Q: The target is a thioredoxin family protein from Paenibacillus: MSMKTLTQDNLNQILAPTGVTLVEFGAPWCPPCKVLLPLLDELDQEHGSDVSIIKINVDESPESSSHYQIMSLPTVMFFKDGVPQDRLVGLRPKTVYQEKIKQLLA

The starting binder is an 89-residue minibinder: GKSAEEKLVEIIQQMREALENGIDFEELKRLKKEFMKYFRLWAKEEGEELDEDELRKRALAAIRFLFRVHGRELGKDLFEIFEEFLKQN

Here is the predicted structure of the unmutated complex.
Amino acid sequence: MSMKTLTQDNLNQILAPTGVTLVEFGAPWCPPCKVLLPLLDELDQEHGSDVSIIKINVDESPESSSHYQIMSLPTVMFFKDGVPQDRLVGLRPKTVYQEKIKQLLA
Amino acid sequence: GKSAEEKLVEIIQQMREALENGIDFEELKRLKKEFMKYFRLWAKEEGEELDEDELRKRALAAIRFLFRVHGRELGKDLFEIFEEFLKQN
Repeated sequence: MSMKTLTQDNLNQILAPTGVTLVEFGAPWCPPCKVLLPLLDELDQEHGSDVSIIKINVDESPESSSHYQIMSLPTVMFFKDGVPQDRLVGLRPKTVYQEKIKQLLA
Repeated sequence: GKSAEEKLVEIIQQMREALENGIDFEELKRLKKEFMKYFRLWAKEEGEELDEDELRKRALAAIRFLFRVHGRELGKDLFEIFEEFLKQN
């Protein structure tokens, strides 16, 4: 599975109906969001066959970010089978993201 | 202590008050300067070195987002005044 950037404000239309999806809400102006990007690349390399990653720029997708009440950046939401399971607000160590992925794939 | 991001949110709330209580442009200037200070700190904490023009552009985008999610709704005329102030300063 590769990492995608949302190009239309239509997250609910592109969420996979099966499997685990990580959705990162960020922005180009957000300094910790830039630090998170290589972590997402690593997670995709490690779990890419089992996990999808969607990146959202909140400046370009205000309806999608408002729908999930995103109040600070970065925020990573975890979906399983199209259903929200958890969220992590703020930049976290890579192991925290890995543990959430592991739990959802089990 | 409070993170740089938490300080930025507090400043956004103060900007709203400065707009609603008889538009205080001197307070808005002070608050924007304070916002730039903490936004620079936030970028530096995450390892980014930005020149002043880039910093201003990114800070403006940050203000728009933070006001949208943390600020209370303003009347249309007042919001236009606020946006013009941000572009001019």

Where do they meet?

A: The binder's second helix lies against target Trp29, Cys30, Pro31 and Pro32. Its third helix also covers Trp29 and extends across a largely hydrophobic patch formed by target Val58, Pro62, Met71 and Leu73. All structures and outcomes here are computer predictions, not measurements.

Q: Substitutions are numbered on the binder. What comes of alanine 62 to glycine, phenylalanine 65 to tyrosine and arginine 68 to methionine, all in the third helix?

A: This mutant ranks far worse than the start, with no reliable placement on the target. Originally, binder Ala62 touches target Trp29, Phe65 nestles among target Trp29, Val58, Met71 and Leu73, and Arg68 rests on target Pro62. Glycine may loosen the helix, or tyrosine may bury a hydroxyl, but their effects cannot be separated.

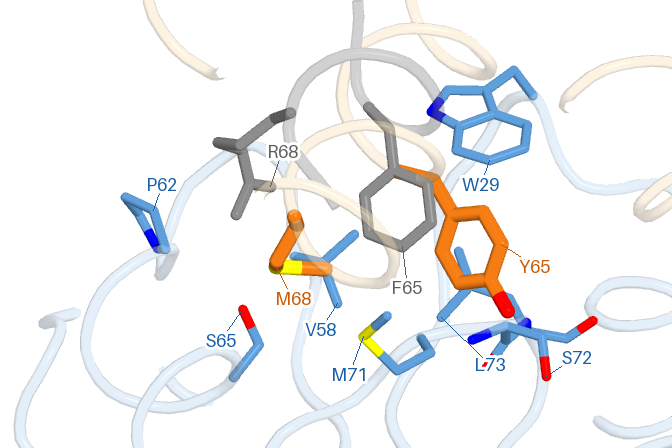
Phenylalanine 65 to tyrosine and arginine 68 to methionine, overlaid on the starting pose near target Trp29, Pro62 and Met71, with old side chains gray, new ones orange and target residues blue. Throughout, dashed lines are the polar contacts of just the one model drawn; some don't hold up in repeat predictions, and the text doesn't count them.

Q: What about phenylalanine 65 to asparagine alone?

A: Predicted affinity falls sharply, and the docking becomes uncertain. A small polar amide probably cannot fill the hydrophobic space the ring occupies.

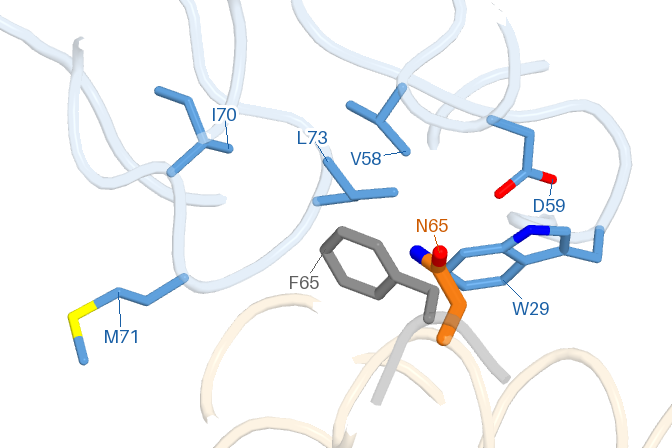
Phenylalanine 65 to asparagine, beside target Trp29, Val58, Met71 and Leu73.

Q: And phenylalanine 65 to glutamate?

A: It ranks far worse, with no dependable pose. Replacing the ring's packing with a charge among nonpolar side chains is likely costly.

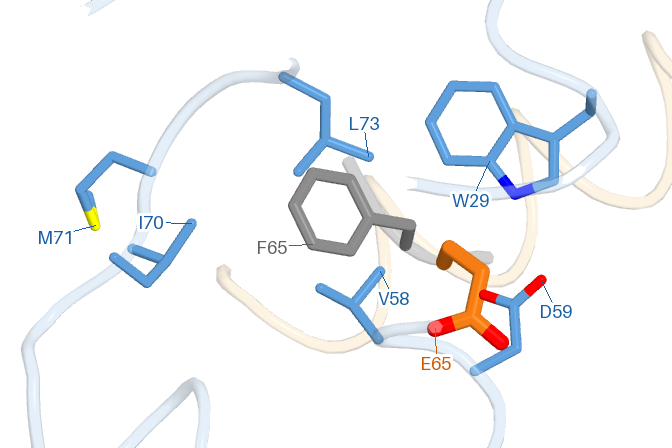
Phenylalanine 65 to glutamate, overlaid on the starting pose near target Trp29, Val58 and Asp59.

Q: How does the opposite charge fare, phenylalanine 65 to lysine?

A: This is expected to reduce affinity greatly, and no convincing complex emerges. The patch seems to suit neither charge.

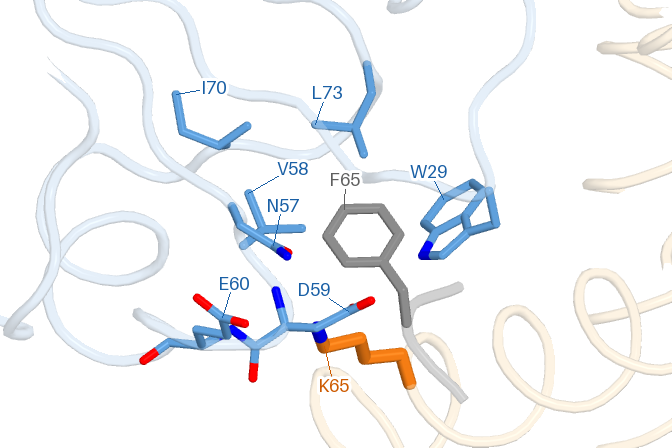
Phenylalanine 65 to lysine, overlaid on the starting pose near target Trp29, Asp59 and Leu73.

Q: What does glutamate 46 to isoleucine do in the second helix?

A: Predicted affinity rises, making this mutant the current lead. The glutamate touches target Pro31 and Pro32, whereas isoleucine touches Pro31 and Val35, a nonpolar surface that plausibly prefers hydrocarbon to charge. Elsewhere, binder Glu48 gains a salt bridge to target Lys34, Glu5 hydrogen-bonds to target Ser72, and Phe39 reaches target Pro31. A few other contacts lapse, including that of binder Trp42 with target Cys30.

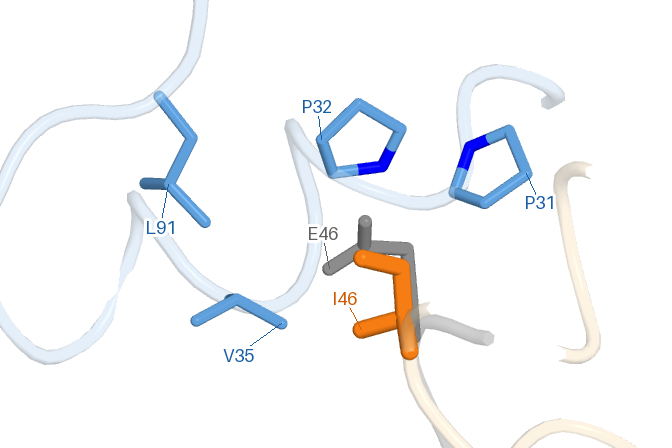
Glutamate 46 to isoleucine, with target Pro31, Pro32, Val35 and Leu91.

Q: What follows from adding glutamate 5 to alanine, phenylalanine 39 to tryptophan and lysine 76 to glutamate?

A: The combination ranks far worse than the current lead and cannot be placed with confidence. Alanine cannot make the side-chain hydrogen bond to target Ser72, and tryptophan may crowd target Trp29 and Pro31, where Phe39 sits. Binder Lys76 has no consistent partner on the target. No single cause is isolated.

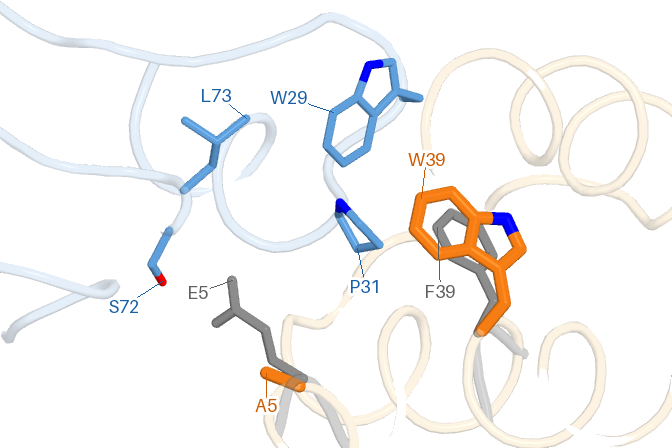
Glutamate 5 to alanine and phenylalanine 39 to tryptophan, overlaid on the lead's pose near target Trp29, Pro31 and Ser72.

Q: Back in the third helix, what about phenylalanine 65 to tryptophan?

A: Predicted affinity is essentially unchanged, so the current lead stays. The larger ring keeps the phenylalanine's partners and adds target Ile70 and Ser72. However, binder Arg68 loses its contact with target Pro62 and a hydrogen bond it makes in the lead to the backbone of target Val58. Gains and losses may cancel.

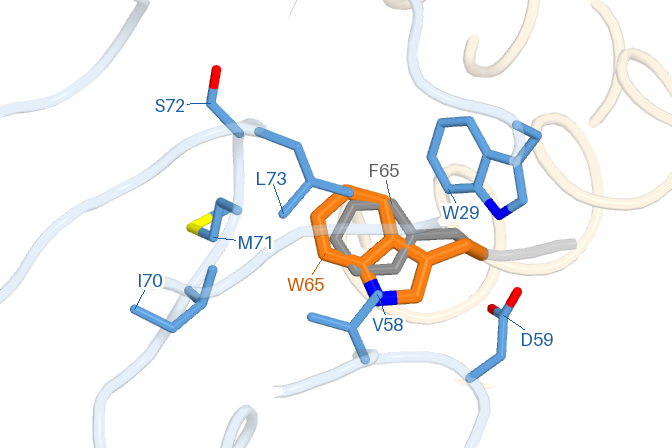
Phenylalanine 65 to tryptophan, among target Trp29, Val58, Ile70, Met71 and Ser72.

Q: And arginine 58 to threonine, in the same helix?

A: The mutant ranks far worse. In the lead, the arginine lies against target Trp29 and hydrogen-bonds to its backbone, despite sitting near the like charge of target Lys34. Threonine keeps only the packing. Its branching near the backbone also suits helices poorly, so the missing bond need not be the explanation.

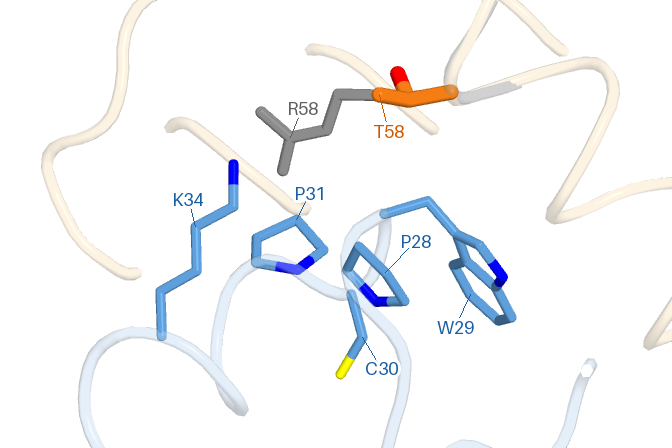
Arginine 58 to threonine, near target Trp29, Pro31 and Lys34.

Q: What happens with histidine 70 to isoleucine?

A: Predicted affinity drops steeply, and the binder finds no trustworthy position. The histidine lies against target Met71 and hydrogen-bonds to its backbone. Isoleucine offers neither a polar group nor a flat ring, and its shape may fit poorly here.

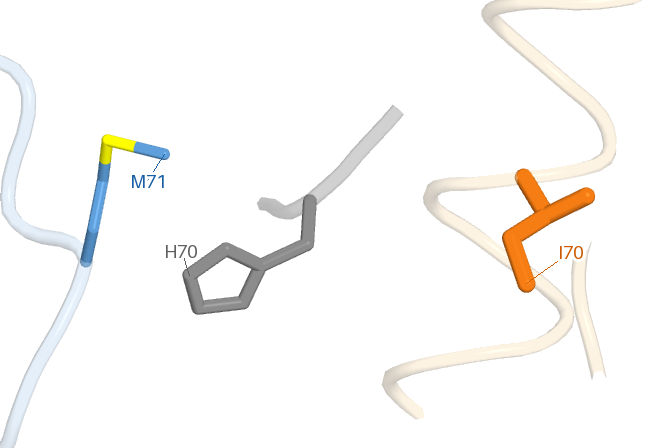
Histidine 70 to isoleucine, overlaid on the lead's pose beside target Met71.

Q: How about isoleucine 46 to tyrosine, arginine 58 to asparagine and histidine 70 to tyrosine together?

A: They are expected to enhance affinity, and all three carry forward in the current lead. Binder Tyr46 keeps target Pro31 and Val35 while adding Pro32 and Leu91. Binder Asn58 still touches target Trp29 and removes the positive charge near target Lys34, while binder Tyr70 stays against target Met71. Both give up their hydrogen bonds to the target backbone, so neither bond appears indispensable. Binder Glu48 regains target Pro31 as Phe39 loses it, and the Glu5 hydrogen bond disappears. Broader packing by Tyr46 may help, but no substitution can be credited alone.

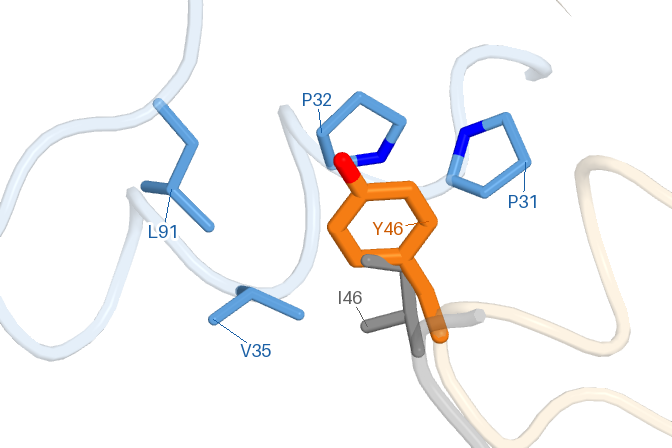
Isoleucine 46 to tyrosine, with target Pro31, Pro32, Val35 and Leu91.

Q: With those in place, what does phenylalanine 65 to leucine do?

A: It ranks far worse, leaving the binding arrangement unresolved. Leucine is nonpolar but smaller and not flat, which suggests that spanning target Trp29, Val58, Met71 and Leu73 takes more than hydrophobicity.

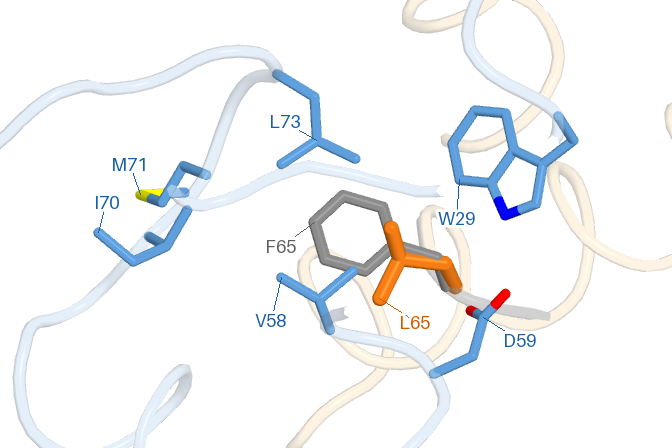
Phenylalanine 65 to leucine, beside target Trp29, Val58, Met71 and Leu73.

Q: What of glutamate 5 to glutamine, alanine 62 to glutamate and leucine 66 to lysine?

A: Predicted affinity falls a long way. Binder position 5 only grazes the target before and after. Leu66 merely brushes target Met71, whereas Lys66 hydrogen-bonds to its backbone, and binder Arg68 gains a salt bridge to target Asp59. Binder Glu62 touches target Trp29 as alanine does, but binder Phe39 and Trp42 both lose that ring. The lost packing may outweigh the new polar contacts, though which substitution causes it is unclear.

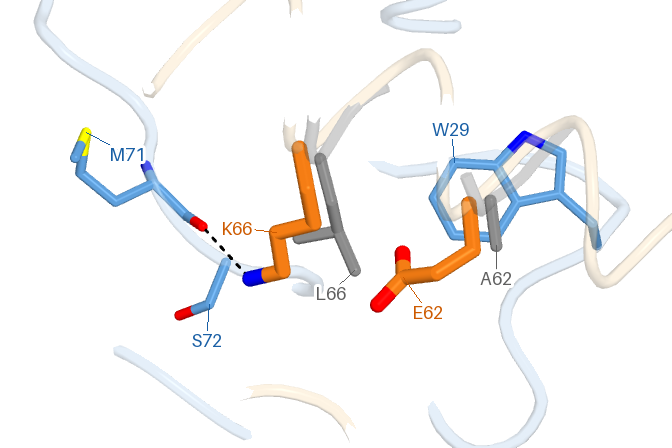
Leucine 66 to lysine and alanine 62 to glutamate, near target Trp29, Met71 and Ser72.

Q: And alanine 62 to lysine, leucine 66 to phenylalanine and arginine 68 to glutamate?

A: This mutant ranks far worse and yields no credible pose. Lysine puts bulk and charge beside target Trp29, phenylalanine enlarges a residue at the edge of target Met71, and glutamate cannot donate arginine's hydrogen bond to target Val58. Any of these could contribute.

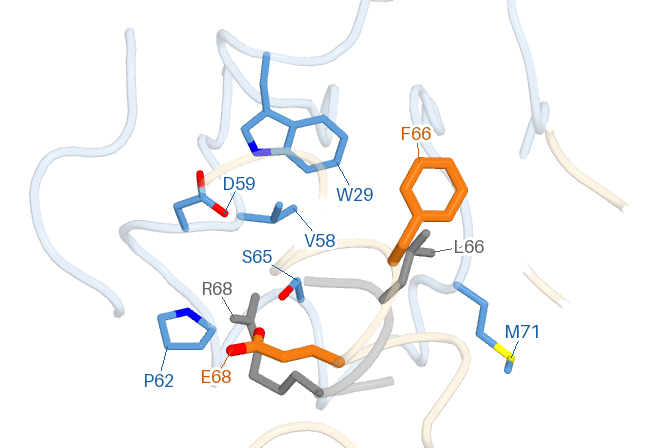
Arginine 68 to glutamate and leucine 66 to phenylalanine, overlaid on the lead's pose near target Val58, Pro62 and Met71.

Q: How does phenylalanine 65 to histidine compare?

A: It is expected to reduce affinity, though less severely than leucine. The smaller, polar ring keeps target Trp29 and Val58 and hydrogen-bonds to the backbone of target Ile70, but loses Met71 and Leu73. Binder Ala43, Tyr46 and Arg68 also shed contacts. A ring seems to preserve the pose, with a larger, less polar one filling the patch better.

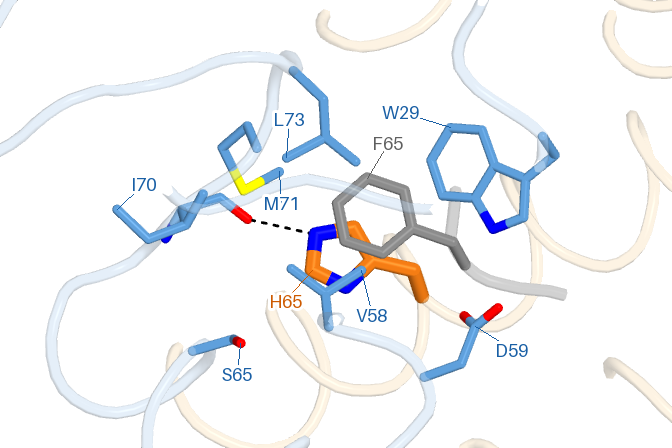
Phenylalanine 65 to histidine, with target Trp29, Val58, Ile70, Met71 and Leu73.

Q: What about tryptophan 42 to phenylalanine, tyrosine 46 to glutamate and arginine 68 to lysine?

A: Predicted affinity plunges, and the pose is too uncertain to read. The substitutions shrink the ring covering target Trp29, Pro31 and Pro32, return a charge to the nonpolar surface by target Val35, and shorten the side chain reaching target Val58. Their separate costs are unknown.

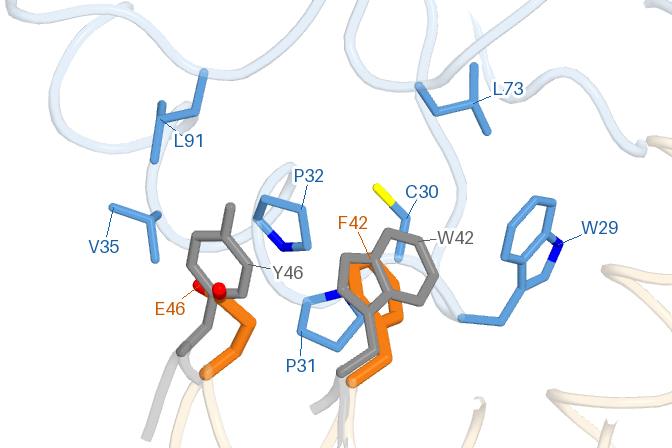
Tyrosine 46 to glutamate and tryptophan 42 to phenylalanine, overlaid on the lead's pose near target Trp29, Pro31, Pro32 and Val35.

Q: And arginine 16 to lysine, in the first helix?

A: It ranks about level with the current lead, which is kept. Neither side chain contacts the target consistently, and the charge is conserved. Binder Ala43 loses touch with target Pro31, at no evident cost.

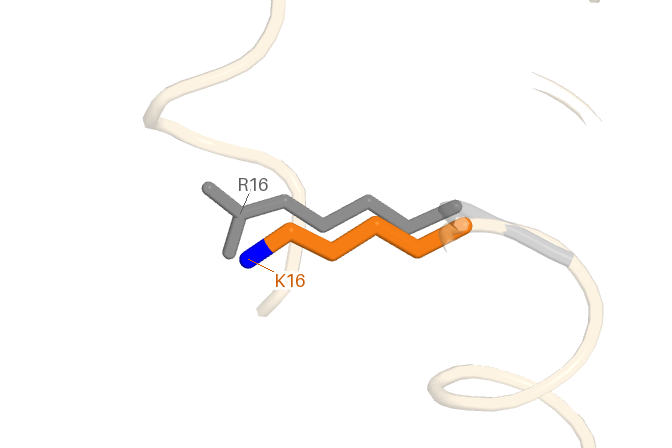
Arginine 16 to lysine, with no target residue close enough to draw.

Q: Which design is best overall?

A: The one carrying Tyr46, Asn58 and Tyr70, which ranks far better than the start and has a confidently predicted interface: GKSAEEKLVEIIQQMREALENGIDFEELKRLKKEFMKYFRLWAKEYGEELDEDELRKNALAAIRFLFRVYGRELGKDLFEIFEEFLKQN

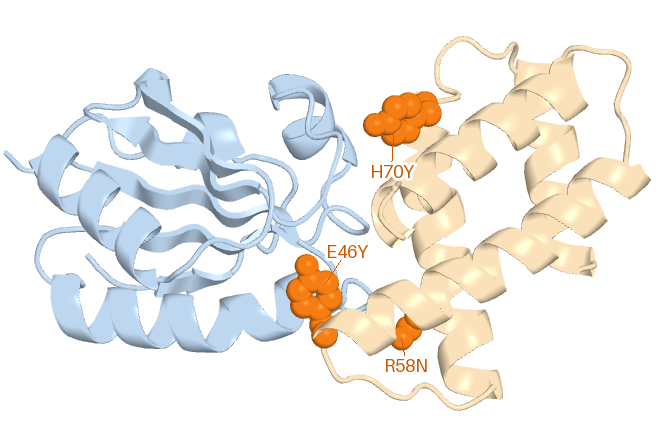
The final complex, with the target pale blue, the binder pale orange and side chains that differ from the start as orange spheres.

Q: What does this target want from a binder?

A: The predictions favor a large aromatic at binder position 65, phenylalanine or tryptophan, against target Trp29, Val58, Met71 and Leu73. They also favor hydrophobic bulk at binder position 46, over target Pro31 and Val35.

The best design surrounds target Trp29 with binder Phe39, Trp42, Asn58, Ala61 and Ala62, covers target Met71 with binder Val69 and Tyr70, and uses binder Glu48 and Arg68 for polar contacts. Evidence for these is weaker, since they change only in combinations or not at all.

The predictions argue against smaller or charged residues at binder position 65, glutamate at 46, threonine at 58 and isoleucine at 70, and against trading the packing around target Trp29 for extra polar contacts.